Student: The target is a phosphopantetheine-binding protein from Acetobacter senegalensis.

Target sequence: REIVEARTPAEAALLAVWREVLGHDTIGVTDNFFEVGGDSLSALRVLALSRQLHISVQIESVLKGIPIGDAIQEQCQADSTGLVNSVAEFTSIFTDMDASKDSK

Starting minibinder: SNSEKLSEAEINAKIDKEVEKIMEGAKEYMEIVAADSPEKSEEEIKNEALANASKILRFIVKELGASPEKGREAFERLKKFVMQ

Predicted starting complex, target first:
Amino acid sequence: REIVEARTPAEAALLAVWREVLGHDTIGVTDNFFEVGGDSLSALRVLALSRQLHISVQIESVLKGIPIGDAIQEQCQADSTGLVNSVAEFTSIFTDMDASKDSK
Amino acid sequence: SNSEKLSEAEINAKIDKEVEKIMEGAKEYMEIVAADSPEKSEEEIKNEALANASKILRFIVKELGASPEKGREAFERLKKFVMQ
């Protein structure tokens, strides 16, 4: 068992959110969200609660299974893609995945 | 990833089920944010919820290998649900 404690207030807050959403506390800041019981639905709950706590985290980082510490840094580097309010905007983002024929 | 190879019809059915789950999550997202952010308009909350929910939809469409057309249809359903 390798439970790594939070090292910053942001990590501590996000870790608390993960524990609340997933319903257990055997979670450290280097764990992969999906390996500790997360799924795509619970990721939305994490995002909502993180927002309540003013923690900047990107949903893509959680979905990719990036550890809590890297998810916060990812948001600092990565895109804060804006609103997707039109079919054209959604399709543009979607087609950048090059027809998403990769189903491995 | 899904360990089974899926027909187009099976992929589309899974997308439909996932859209239902995402719509449920978006509703919860909006309720939580609305309760905690009284300064935000309903429209602002819906826009944020749609942005995040659509990112999840995009991820699932890619993971399942759905067509762009199915992704577009699923997004339209999600947007209609969130923005109503």

Tutor: All structures and effects on binding here are a prediction model's presumably reasonable guesses, not measurements.

Student: What comes of changing the binder's N to V at position 52 and F to Y at position 59?

Tutor: The predicted effect is neutral, so the starting design stays. On the binder's second helix, V52 rests against target L47 as N52 does. Y59 keeps the contact with target L63, hydrogen bonds to its backbone and reaches target F34, without a net benefit.

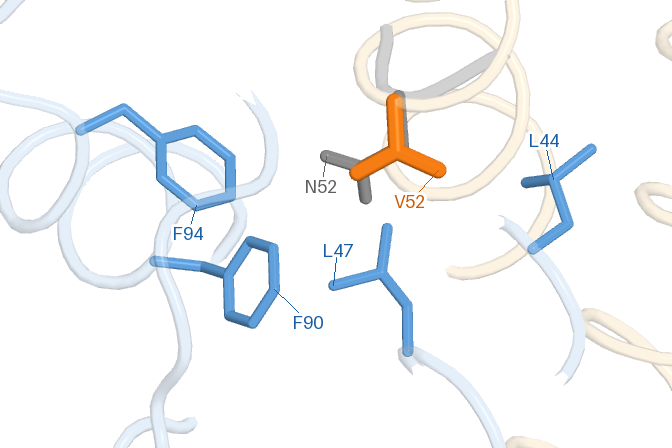
N to V at position 52 near target L44 and L47, with the old binder overlaid on the new pose (old side chain gray, new orange, target residues blue). Only one of the repeated predictions is pictured each time, with dashes for its possible hydrogen bonds; some don't hold up in repeat predictions, and the text doesn't count them.

Student: And V to S at position 33 with E to R at position 48?

Tutor: Predicted binding is about the same, and neither is kept. S33, on the first helix, loses a faint contact with target R51. On the second, R48 trades a salt bridge with R51 for a like-charge encounter, perhaps offset by its new bridge to target D79.

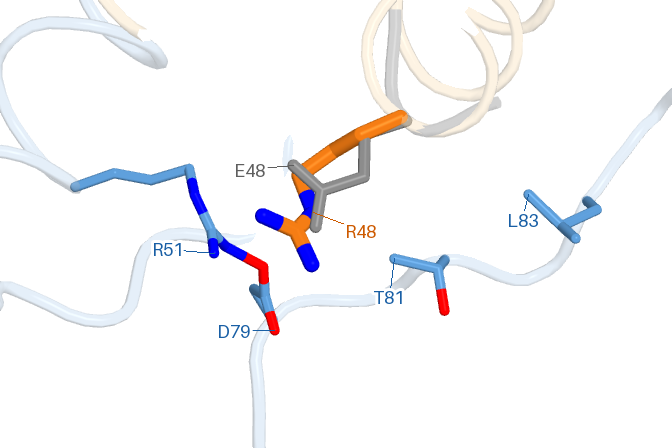
E to R at position 48, with target R51 and D79.

Student: What about G to S at position 65?

Tutor: No change in binding is expected, so G65 stays. Neither residue at this loop position makes lasting contact with the target.

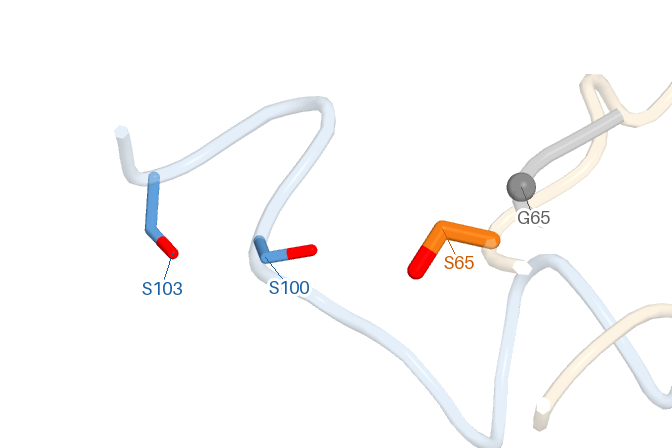
G to S at position 65, with target S100 and S103.

Student: Suppose we combine N to S at position 52, S to A at position 54 and R to Y at position 58?

Tutor: This is a comparable predicted binder and is set aside. Along the second helix, S52 loosens the contact with target L47, and A54 loses target F90. Y58 keeps target I93 and adds F94 and M97 as the binder shifts, so gains and losses may cancel.

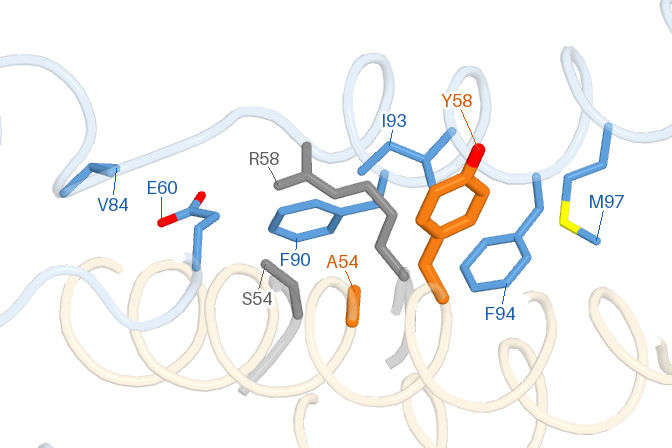
R to Y at position 58 and S to A at position 54, with target F90, I93, F94 and M97.

Student: How about A to T at position 53 and E to Q at position 63?

Tutor: The predicted effect is neutral, and both second-helix mutations are dropped. T53 leans on target L44, which A53 only grazes, while position 63 stays out of contact.

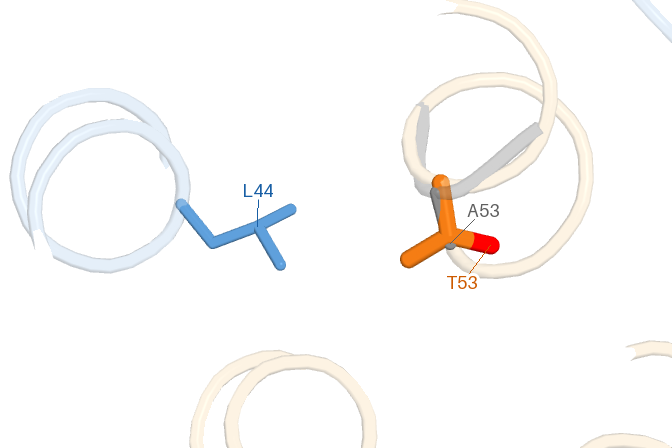
A to T at position 53, with target L44.

Student: And E to L at position 63 with L to E at position 64?

Tutor: Expected binding is unchanged, so we keep the starting design. These second-helix positions have no consistent target partner before or after.

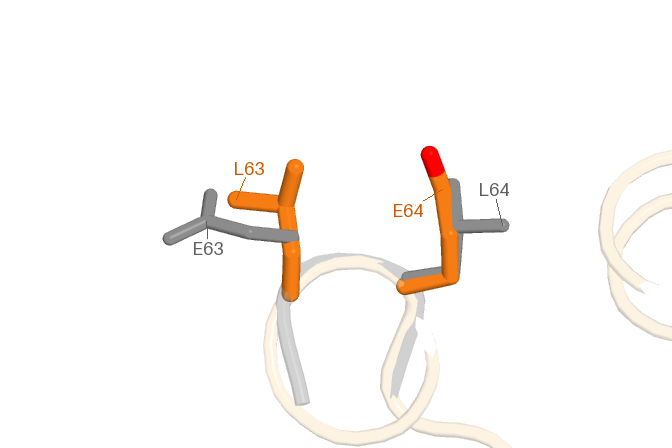
E to L at position 63 and L to E at position 64, with the old binder overlaid on the new pose.

Student: What does G to F at position 25 do?

Tutor: It gives a poorer predicted binder and is discarded. G25, on the first helix, just brushes target L41 and L44. The variant cannot be placed reliably, so its contacts are unknown, but a ring may not fit where glycine lets the helix lie close.

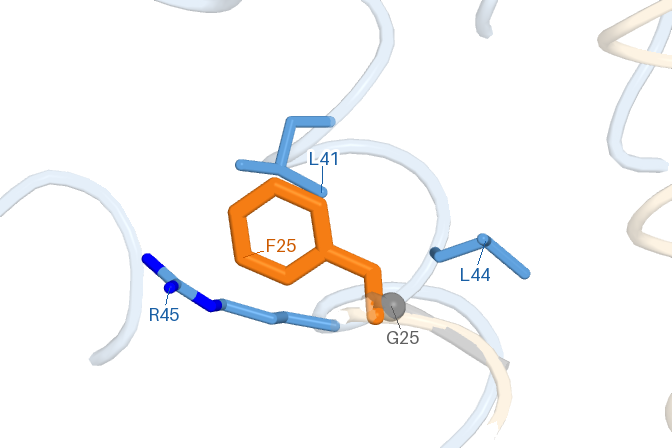
G to F at position 25, overlaid on the earlier design's pose, with target L41, L44 and R45.

Student: And I to Y at position 32?

Tutor: Predicted binding holds level, and I32 stays. From the first helix it touches target A48, L49 and Q52. Y32 gives up L49 but gains a backbone hydrogen bond with Q52, possibly an even trade.

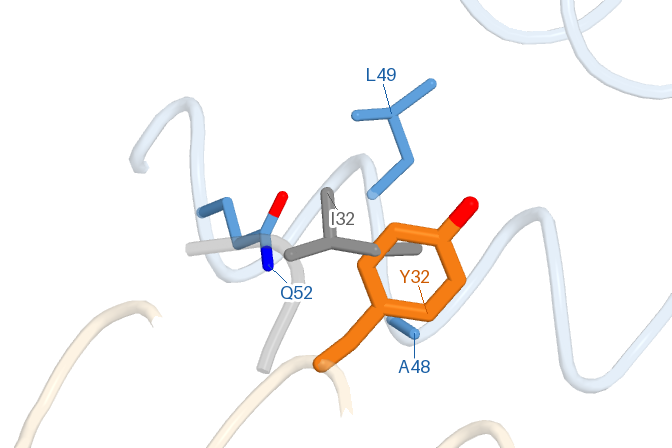
I to Y at position 32, with target A48, L49 and Q52.

Student: What of F to W at position 59, L to F at position 64 and G to K at position 71?

Tutor: The variant is expected to bind similarly and is not adopted. The binder shifts, but W59 covers target L63 as F59 does. Positions 64 and 71, on the second and third helices, remain outside the interface.

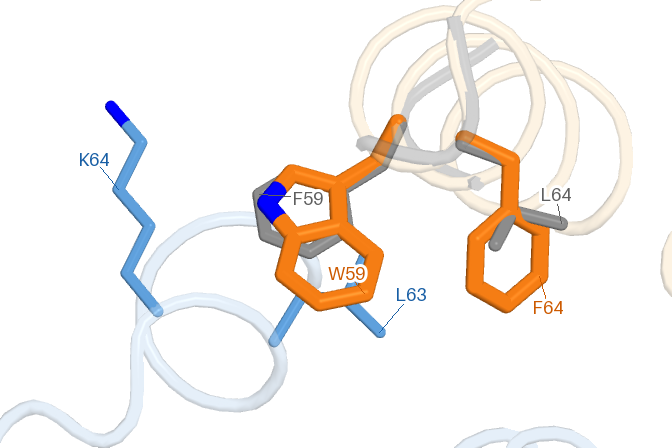
F to W at position 59 and L to F at position 64 near target L63 and K64, with the old binder overlaid on the new pose.

Student: How does G to L at position 25 fare?

Tutor: The predicted effect is negative, so G25 remains. L25 presses against target L41 and L44, which glycine only skims. Leucines usually pair well, but with phenylalanine also unfavorable, the likely reading is that bulk here holds the helices apart.

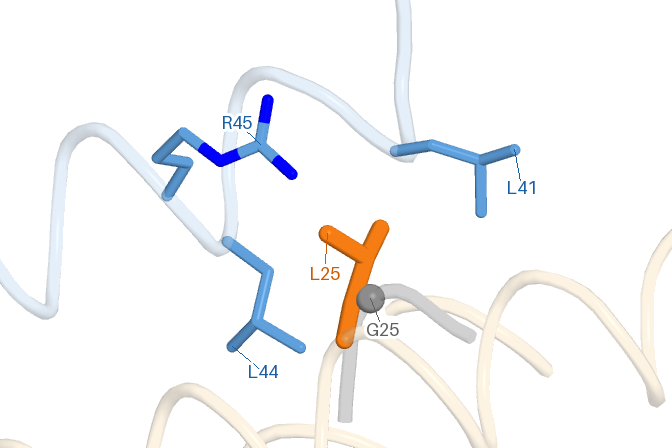
G to L at position 25, with target L41, L44 and R45.

Student: And K to L at position 55?

Tutor: It is an equivalent predicted binder and is not kept. K55, on the second helix, lies against target I59 and forms a salt bridge with E60. L55 merely grazes target I59 and L63, suggesting that the bridge is dispensable here.

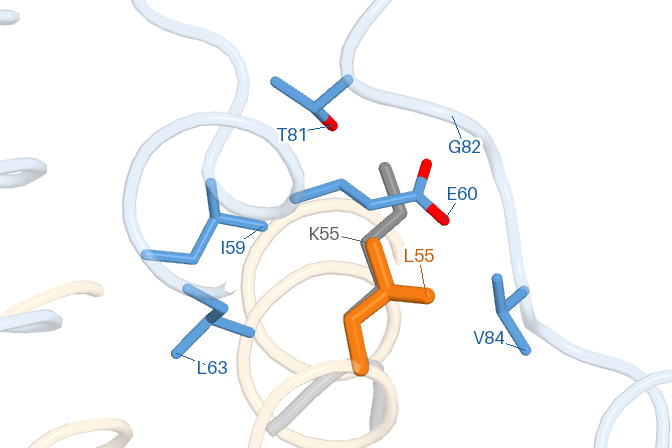
K to L at position 55, with target I59, E60 and L63.

Student: What about D to G at position 36?

Tutor: The predicted effect is positive, making this the best design so far. At the end of the first helix, D36 rests on target Q52. G36 instead makes a backbone hydrogen bond with it, and binder S37 bonds to it too. Glycine's flexibility may let this turn settle against Q52, although binder K55 loses target E60 and binder S54 loses target F90.

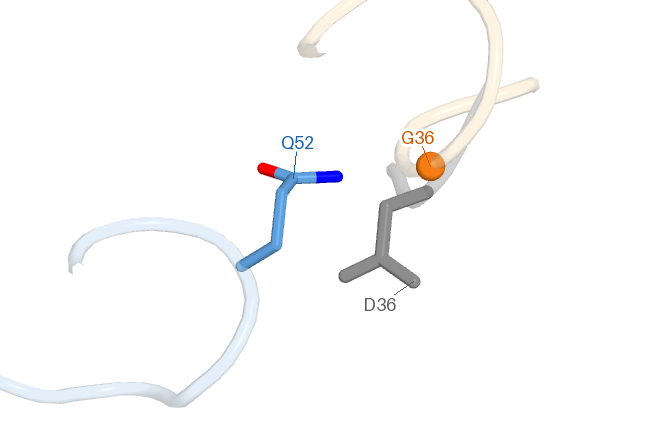
D to G at position 36, with target Q52.

Student: With G36 in place, what does E to I at position 18 do?

Tutor: That variant is expected to be a weaker binder, so E18 stays. This first-helix glutamate hydrogen bonds to target S40, which isoleucine's side chain cannot do. Binder K40 and E48 also lose their packing against target R51, and either loss could contribute.

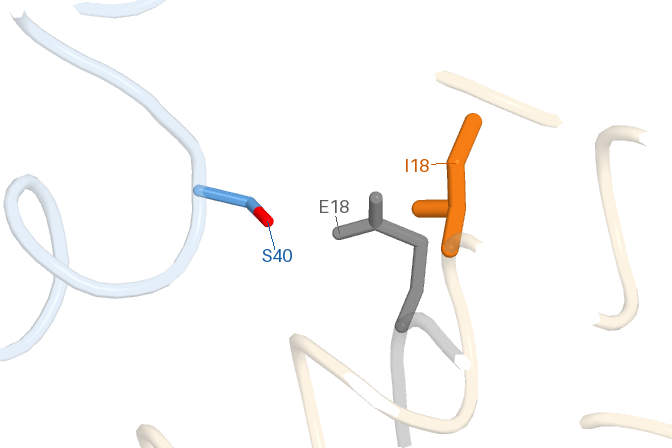
E to I at position 18, with target S40.

Student: And K to R at position 55 with P to R at position 68?

Tutor: Together they give a better predicted binder, now the best design so far. R55 keeps the contact with target I59 and restores the salt bridge to E60, perhaps through its longer reach. On the third helix, R68 loses proline's contact with target F94. Neither mutation is tested alone, so neither can take the credit.

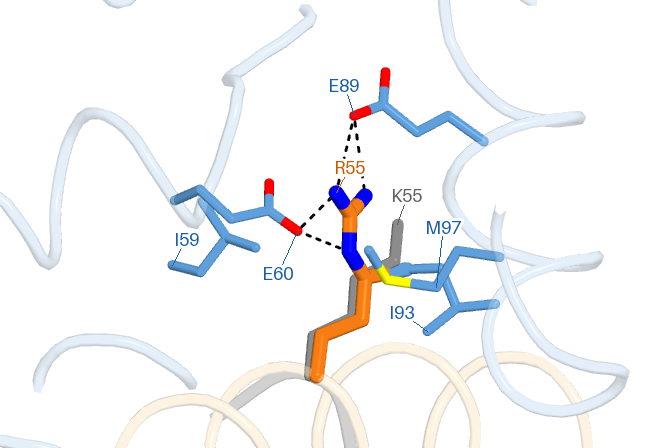
K to R at position 55 near target I59 and E60, with the old binder overlaid on the new pose.

Student: What happens with G to T at position 25, Y to E at position 29 and I to L at position 32?

Tutor: The predicted effect is strongly negative, and all are rejected. Beforehand, binder G25 skims target L41 and L44, Y29 covers target L44, L47 and A48, and I32 meets target A48 and L49. Afterward, no trustworthy arrangement emerges. A charge on this hydrophobic patch and crowding at position 25 are plausible causes, but the mutations cannot be separated.

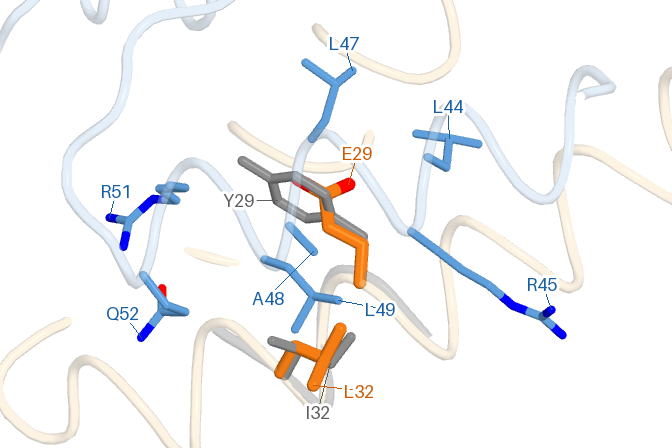
Y to E at position 29 and I to L at position 32, overlaid on the earlier design's pose, with target L44, L47, A48 and L49.

Student: How about M to R at position 30, I to A at position 56 and F to Y at position 59?

Tutor: This variant is expected to be a stronger binder than the best design so far, and all three are kept. Position 30, on the first helix, has no stable target contact either way. I56 sits against target S40, L44 and I59, whereas A56 only brushes I59 and L63. Y59 keeps target L63 and adds K64. Binder A53 and R55 lose their packing on target L44 and I59, respectively. The contacts do not readily explain the gain, and Y59 also appears in an earlier neutral variant.

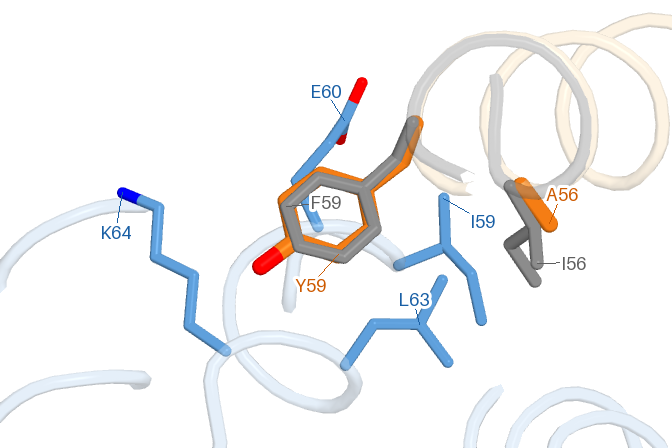
I to A at position 56 and F to Y at position 59 near target I59, L63 and K64, with the old binder overlaid on the new pose.

Student: Which design is best overall?

Tutor: That latest variant, a far better predicted binder than the start, with a confidently modelled interface. It carries R30, G36, R55, A56, Y59 and R68.

Final sequence: SNSEKLSEAEINAKIDKEVEKIMEGAKEYREIVAAGSPEKSEEEIKNEALANASRALRYIVKELGASREKGREAFERLKKFVMQ

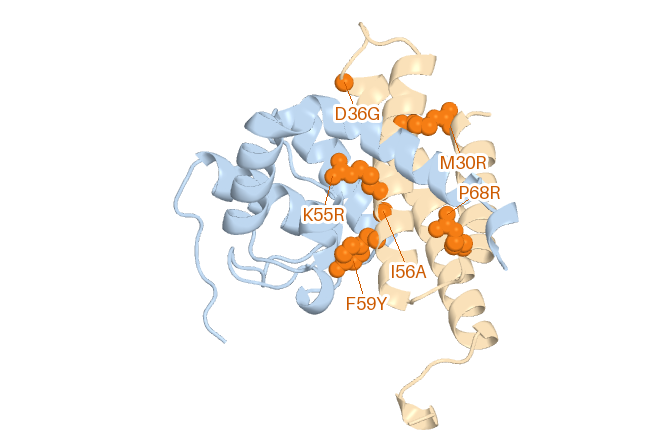
The final complex, with the target pale blue, the binder pale orange and side chains that differ from the start as orange spheres.

Student: So what does this target want from a binder?

Tutor: On the binder's first helix, the predictions favor tiny G25 opposite target L41 and L44, with aromatic Y29 and hydrophobic I32 over target L47, A48 and L49. Polar contacts surround this patch: binder E18 to target S40, binder K21 to target D39, binder E28 to target R45, and a backbone bond from binder G36 to target Q52.

On the second helix, the favored design pairs acidic E48 with target R51, and basic R55 and R58 with target E60 and E89. It accepts a small residue at position 56 and keeps an aromatic one at 59 against target L63. On the third, binder F75 covers target F94 and M97. Many of these preferences are inferred from contacts or combined mutations.

The predictions argue against bulk at binder position 25, losing the hydrogen-bonding side chain at 18 and, less certainly, a charge at 29.